Target, a DUF3768 domain-containing protein: MQNTAEVPVDFRTALVDETPESIARFKLVGEQNDRFRNTWGADFTIPGQIVQTNGVAALSFAWQAKIMTTVMQFSEFTEDNDPYLKRDFGAFALTIDGKTEHFLWKVDLYDRDYRYGTDDDANPDVTRRVLTLMLSTDY

Starting nanobody binder, numbered sequentially along its chain: QLQLVESGGGLVQAGGSLRLSCTASGSVYIVGWFRQGPGKEREFVAVIDVEDGTTYYVDSVKGRFTISRDNAKNTLYLQMNSLKSEDTAVYYCAAIISPSVFEAYWGKGTRVTVSS

A model of the two together, with the target as the first chain:
């Protein structure tokens, strides 16, 4: 993208009081979130699960396939939806055969047993991701 | 555990054709092909609904690639025609076994190289 001349593409107001170590950790978490989502779980060094709400699961095959590919390729991150550069949430709309539906995806980070939040979010050995696909109304 | 075994990869000249196969050891809900080119992220290619045969393709392969399935053999195919150098990738078979557990099981991949 060539339209970032005024500020760096990775500038975030939320980060102005963070230490360089914290910012480096956020960026590492974001890279791991990307690898999990972009590969749809194929990168086994970033373990996790991918789930969909009952609302999404009830949609036709065409909707589910389009949701999956849209989420895999999602790149519309802004200061509003991604204040810490973690790329763990997105919203989008899809239109199929004249019908428009609105969706969200999010990545949550858990411990190895998926029971509690992770103790060390940048460490994939102790972290398990859950990517959830949902209708906007499921949130 | 679901097992997916791919075959059919190889070296082919641009403009040529190749057919990939993937055999699944158990029941699948959605099954399809992904690919990962050199230095690129893994990308979606094509999927087929096991029950009704409905297909969906990425735009870059529409009209050139055909996904199909032989239910009796529990085997998925990808017919790749009019191959281009940008189709060079490791091709992975992937399957989702239920609507509620939506992560994919993956094969180990089969390499396709399209030479100019």
């Amino acid at each position: 993208m060539q339209n970032t001349a005024e500020v760096p593409v990775d500038f975030r107001t939320a980060l102005v009081d963070e230490t360089p170590e914290s910012i480096a950790r956020f960026k590492l978490v974001g890279e791991q979130n990307d690898r999990f989502r972009n590969t749809w779980g194929a990168d086994f060094t970033i373990p996790g699960q991918i789930v969909q709400t009952n609302g999404v699961a009830a949609l036709s095959f065409a909707w589910q396939a389009k949701i999956m590919t849209t989420v895999m390729q999602f790149s519309e991150f802004t200061e509003d939806n991604d204040p810490y550069l973690k790329r763990d949430f997105g919203a989008f709309a899809l239109t199929i055969d004249g019908k428009t539906e609105h969706f969200l995806w999010k990545v949550d980070l858990y411990d190895r047993d998926y029971r509690y939040g992770t103790d060390d979010d940048a460490n994939p050995d102790v972290t398990r991701r859950v990517l959830t696909l949902m209708l906007s109304t499921d949130y | 555990q679901l097992q997916l075994v791919e075959s059919g990869g190889g070296l082919v000249q641009a403009g040529g054709s190749l057919r990939l196969s993937c055999t699944a050891s158990g029941s699948v809900y959605i099954v399809g092909w992904f690919r990962q080119g050199p230095g690129k992220e893994r990308e979606f290619v094509a999927v087929i609904d096991v029950e009704d045969g409905t297909t969906y393709y990425v735009d870059s392969v529409k009209g050139r690639f055909t996904i199909s399935r032989d239910n009796a053999k529990n085997t998925l195919y990808l017919q790749m025609n009019s191959l281009k150098s940008e189709d060079t990738a490791v091709y992975y078979c992937a399957a989702i076994i239920s609507p509620s557990v939506f992560e994919a099981y993956w094969g180990k991949g089969t390499r396709v190289t399209v030479s100019s």

The structures and binding outcomes described here all come from computational prediction, not from measurement.

## Mutant 1: position 47

The binder's Val47 rests against target Phe61. What does isoleucine in its place do?

Result: The mutant scores level with the starting design, which remains the running best. Ile47 reaches target Ala65 as well as Phe61, but binder Tyr56 loses Ala65, so the changes may cancel.

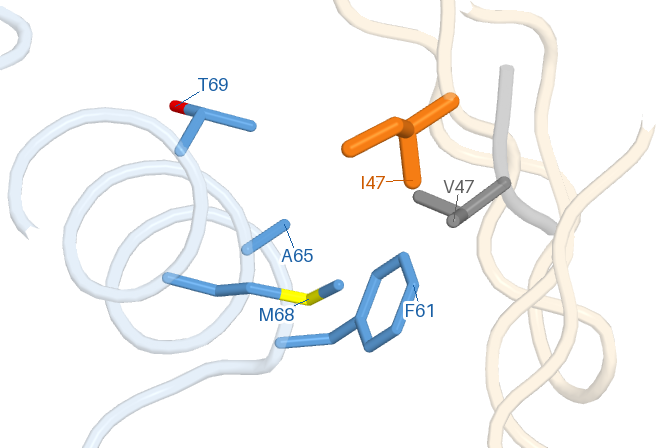
Isoleucine (orange) in place of binder Val47 (gray), with target Phe61, Ala65, Met68 and Thr69 (blue). The close-ups each come from a single predicted structure, whose polar contacts are dashed; the discussion ignores those that don't recur across predictions.

## Mutant 2: positions 29, 49 and 103

What about tryptophan in place of Tyr29, tyrosine in place of Asp49 and aspartate in place of Glu103? The originals respectively hydrogen-bond to target Gln64, touch Phe61, and both touch and hydrogen-bond to Ile50.

Result: The predicted effect is strongly negative, and the set is dropped. No reliable binding pose emerges, so contacts cannot show which substitution is responsible.

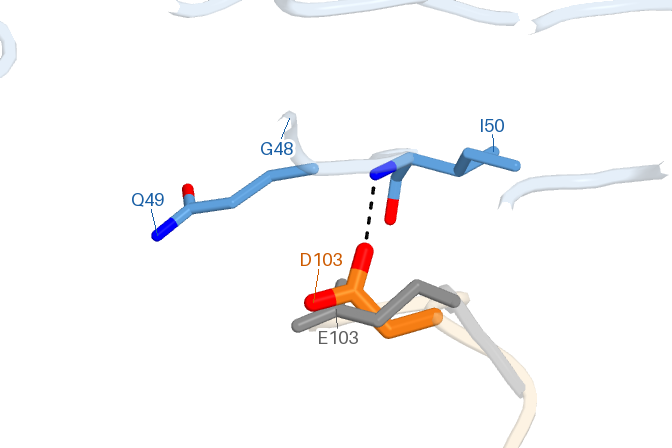
Aspartate in place of Glu103, with target Gly48, Gln49 and Ile50.

## Mutant 3: position 29

Binder Tyr29 hydrogen-bonds to target Gln64. How does aspartate fare in its place?

Result: It is predicted to weaken binding greatly, so tyrosine stays. The binder can no longer be placed with confidence, suggesting that in this background a short, charged side chain cannot stand in for tyrosine.

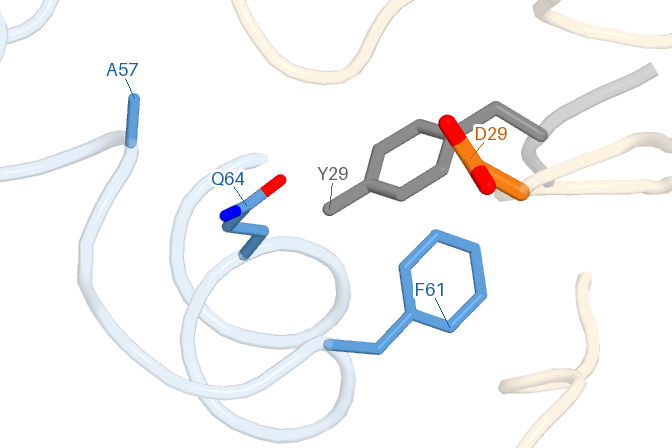
Aspartate in place of Tyr29, with target Ala57, Phe61 and Gln64.

## Mutant 4: position 102

Binder Phe102 nestles against target Trp40, Ile50, Val51, Gln52 and Leu133, its backbone hydrogen-bonding to Trp40 and Ile50. What if isoleucine takes its place?

Result: The substitution is computed to be favorable and joins the running best. Ile102 keeps all these partners except Leu133. The contacts do not explain the gain, though a smaller hydrophobic group may fit more easily.

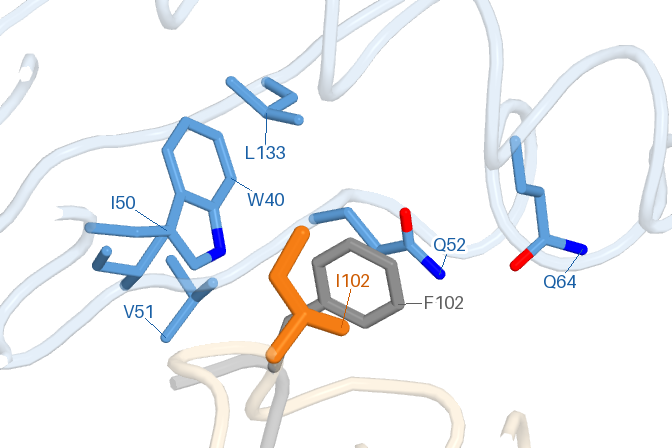
Isoleucine in place of Phe102, with target Trp40, Ile50, Val51, Gln52 and Leu133.

## Mutant 5: positions 56 and 102

What follows from histidine in place of Tyr56, now touching target Ala62, and arginine in place of Ile102, which lies against target Trp40 and Ile50 through Gln52?

Result: The pair scores far below the running best and is discarded. Its pose is uncertain. A charge in the largely nonpolar site around residue 102 could be costly, but the histidine may also contribute.

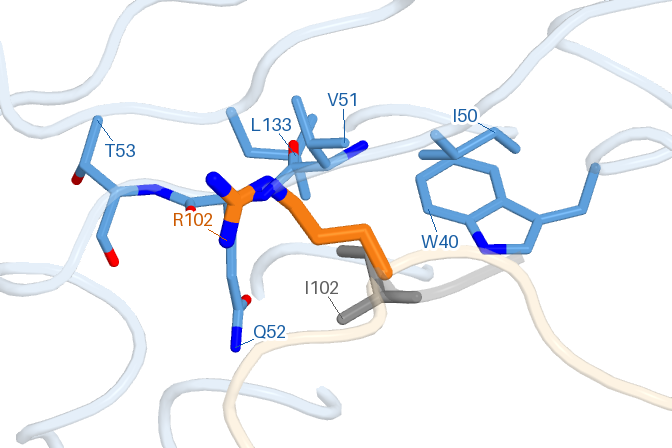
Arginine in place of Ile102, laid onto the earlier design's pose, with target Trp40, Ile50, Val51 and Gln52.

## Mutant 6: position 100

Binder Ser100 pairs with target Gln52 through a backbone-to-backbone hydrogen bond. What does leucine do in its place?

Result: The predicted effect is neutral, and serine stays. Leu100 retains the bond and adds contact with target Asn54, a polar neighbor that probably offers leucine little reward.

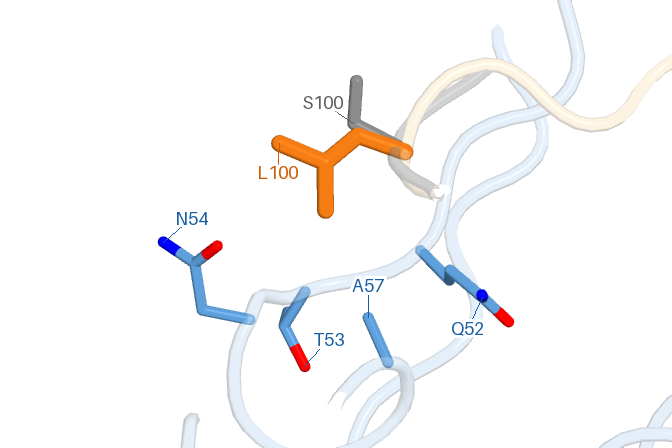
Leucine in place of Ser100, with target Gln52, Thr53, Asn54 and Ala57.

## Mutant 7: position 30

How does methionine fare in place of Ile30, which leans on target Phe61?

Result: It is predicted to strengthen binding and is carried forward. Met30 touches both Phe61 and Ala65, so its longer, flexible chain may cover this nonpolar face of the target helix better.

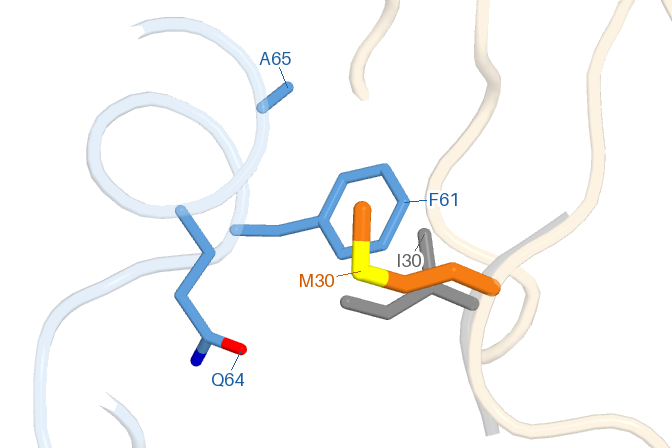
Methionine in place of Ile30, with target Phe61, Gln64 and Ala65.

## Mutant 8: positions 29, 49 and 100

What happens with aspartate in place of Tyr29, valine in place of Asp49 and leucine in place of Ser100? The old residues respectively hydrogen-bond to target Gln64, touch Phe61 and pair with the backbone of Gln52.

Result: Together they are predicted to stabilize the complex, giving a new running best. The pose shifts: Asp29 and Val49 meet target Phe61, while Leu100 keeps the backbone bond and reaches Asn54. Binder Arg42, Phe44 and Thr54 gain target Ala42, Met72 and Ala62, respectively. Binder Met30 loses Phe61, Phe34 loses Met68, and Ile102 loses its bond to Trp40.

Earlier, Asp29 alone was computed to be very unfavorable and Leu100 neutral. Valine may suit Phe61 better than Asp49 does, but the background has changed too, so no single substitution earns the credit.

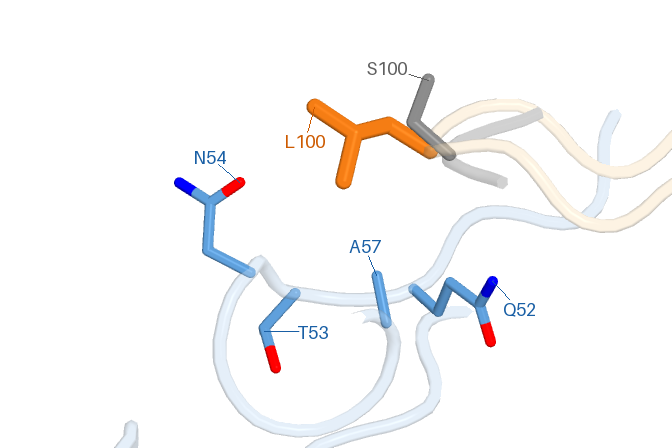
Leucine in place of Ser100, with target Gln52, Thr53, Asn54 and Ala57.

## Mutant 9: positions 49, 98 and 99

Binder Val49 and Ser98 touch target Phe61, and the backbones of Ser98 and Pro99 hydrogen-bond to target Gln52. What about serine in place of Val49, leucine in place of Ser98 and glycine in place of Pro99?

Result: The combination is computed to be highly unfavorable and is set aside. Ser49 only grazes Phe61. Leu98 touches Phe61 and Gln64 but lacks the Gln52 bond, while Gly99 keeps its own. Binder Met30 and Tyr56 also lose contacts with the target helix, so several losses may add up.

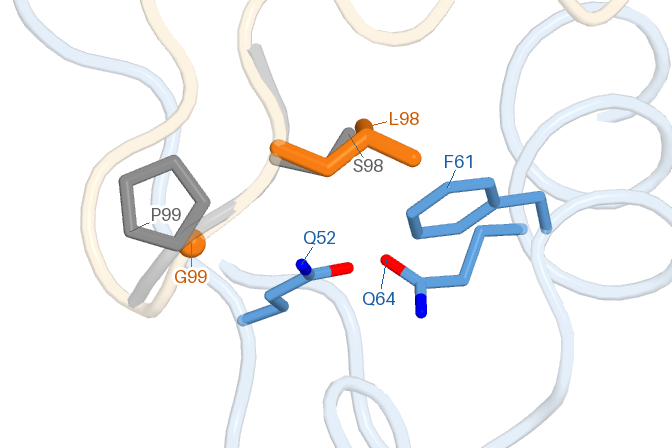
Leucine in place of Ser98 and glycine in place of Pro99, with target Gln52, Phe61 and Gln64.

## Mutant 10: positions 99 and 104

What comes of glycine in place of Pro99, whose backbone bonds to target Gln52, and threonine in place of Ala104, which has no consistent target partner?

Result: This mutant scores above the running best and replaces it. Gly99 keeps the bond, and Thr104 just brushes target Trp40. Binder Ser98 now bonds to Gln52 through its side chain instead of its backbone. Met30 regains target Phe61, Phe34 gains target Trp40, and Val101 eases off target Val51. The loop may be settling differently, through either substitution or both.

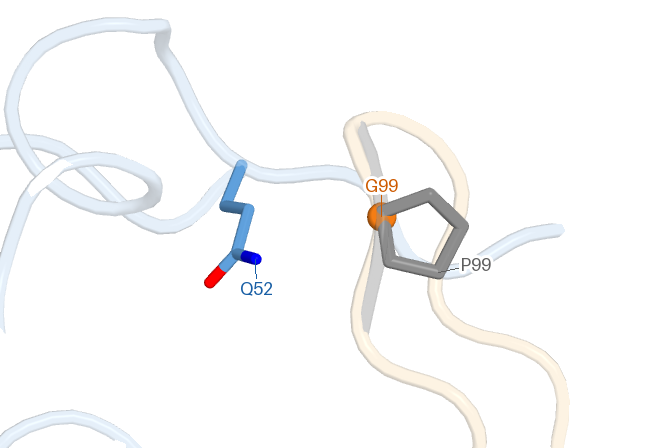
Glycine in place of Pro99, with target Gln52.

## Mutant 11: positions 49 and 98

What do serine in place of Val49 and leucine in place of Ser98 do now? Both originals touch target Phe61, and Ser98 hydrogen-bonds to target Gln52 and Gln64.

Result: The predicted effect is negative, and neither is kept. Ser49 scarcely reaches target Phe61 and Ala62, and Leu98 rests on Phe61 and Gln64 without hydrogen bonds. Losing those bonds, the valine's packing, or both could explain the drop. Only Thr104 separates this mutant from mutant 9, so the milder setback hints that threonine helps.

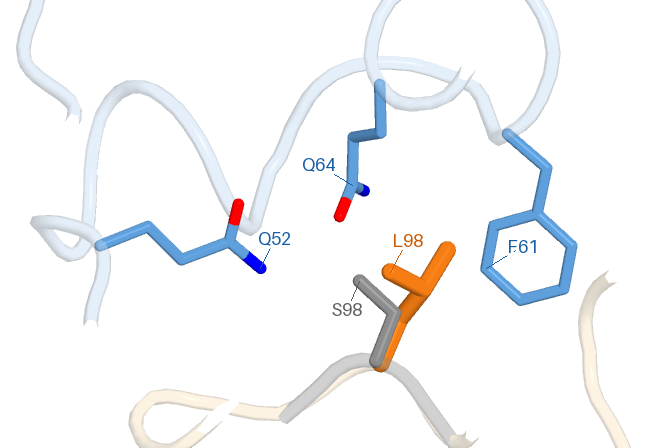
Leucine in place of Ser98, with target Gln52, Phe61 and Gln64.

## Mutant 12: positions 56, 99 and 101

Binder Tyr56 hydrogen-bonds to the backbone of target Ala62 and lies along Ala65 and Lys66. Gly99 bonds to target Gln52, and Val101 skims target Ile50 and Val51. What about asparagine in place of Tyr56, leucine in place of Gly99 and tyrosine in place of Val101?

Result: The trio is predicted to destabilize the complex severely and is rejected. Without a trustworthy pose the cause is unclear, though lost aromatic packing and a crowded loop are both plausible.

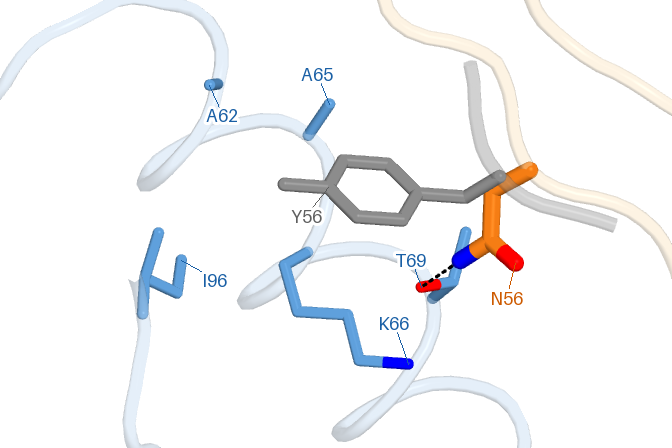
Asparagine in place of Tyr56, with target Ala62, Ala65, Lys66 and Thr69.

## Mutant 13: positions 29, 49 and 56

Binder Asp29 and Val49 contact target Phe61, while Tyr56 engages target Ala62, Ala65 and Lys66. How do tyrosine in place of Asp29, phenylalanine in place of Val49 and glutamine in place of Tyr56 fare?

Result: The mutant scores far below the running best, which stands. Tyr29 finds no lasting partner, Phe49 covers target Phe61 and Ala65, and Gln56 touches only Thr69. Binder Met30 and Val47 lose target Gln64 and Met68, respectively. Giving up Tyr56's interactions may matter, but that substitution is not isolated.

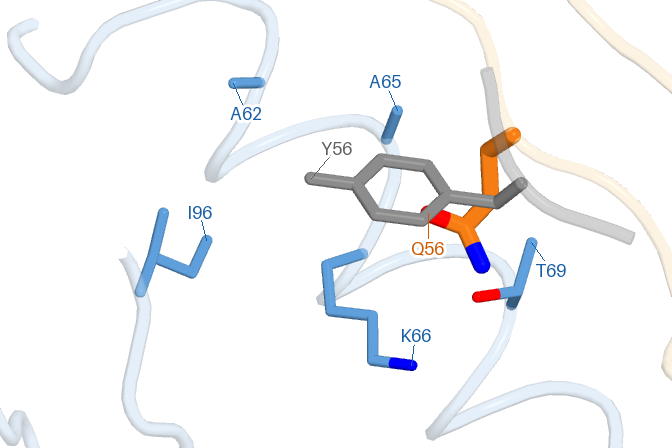
Glutamine in place of Tyr56, with target Ala62, Ala65, Lys66 and Thr69.

## Mutant 14: position 101

What does leucine do in place of Val101, which makes only glancing contact with target Ile50 and Val51?

Result: Predicted binding is essentially unchanged, so valine remains. Leu101 meets target Gln49, and binder Ser98 adds a backbone bond to Gln52, apparently with little net benefit.

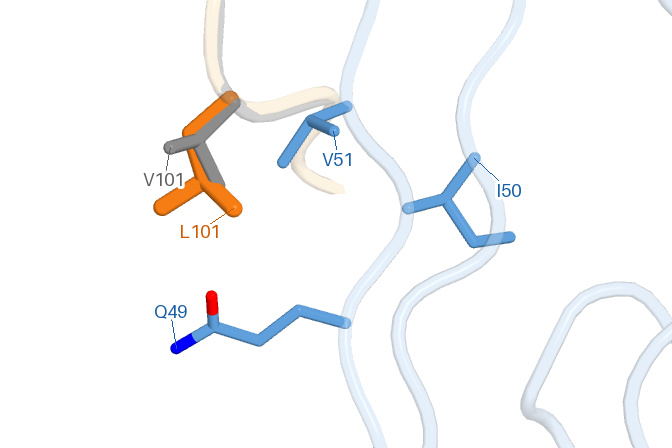
Leucine in place of Val101, with target Gln49, Ile50 and Val51.

## Mutant 15: positions 47 and 49

What about leucine in place of Val47, which touches target Met68, and alanine in place of Val49, which touches target Phe61?

Result: The pair scores about even with the running best and is not adopted. Leu47 moves to target Ala65 and Thr69, and Ala49 still reaches Phe61. Binder Phe34 picks up Met68 while Met30 loses Phe61, suggesting an even trade in packing.

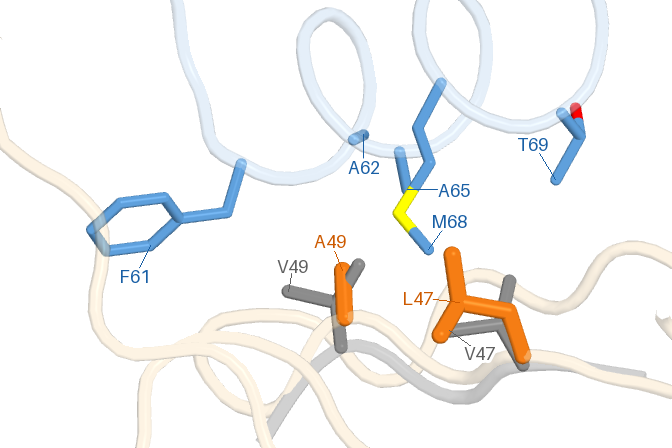
Leucine in place of Val47 and alanine in place of Val49, with target Phe61, Ala65, Met68 and Thr69.

## Which design leads overall?

Mutant 10 scores far above the start and has a confidently predicted interface. It carries Asp29, Met30, Val49, Gly99, Leu100, Ile102 and Thr104.

Its sequence: QLQLVESGGGLVQAGGSLRLSCTASGSVDMVGWFRQGPGKEREFVAVIVVEDGTTYYVDSVKGRFTISRDNAKNTLYLQMNSLKSEDTAVYYCAAIISGLVIETYWGKGTRVTVSS

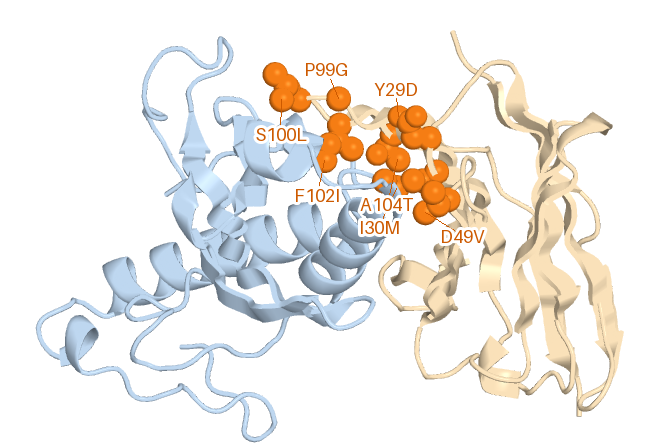
The final complex, with the target pale blue, the binder pale orange and side chains that differ from the start as orange spheres.

## What does this target want from a binder?

The predictions favor nonpolar cover for the target helix from Phe61 to Met72: methionine at binder position 30, modest aliphatic residues at 47 and 49, and the retained rings of Phe34, Phe44 and Tyr56. Along the target strand from Ile50 to Gln52, they favor backbone hydrogen bonds from binder positions 99, 100 and 102, with isoleucine preferred to phenylalanine at 102. Small, polar Ser98 bridges target Gln52 and Gln64, and Gly99 with Thr104 is favorable as a pair.

Extra bulk alone at 47, 100 or 101 brings no clear predicted gain, and aspartate at 29 depends on its surroundings. The predictions disfavor combinations that remove Tyr56, put arginine at 102, or pair serine at 49 with leucine at 98, though none of those substitutions is tested alone.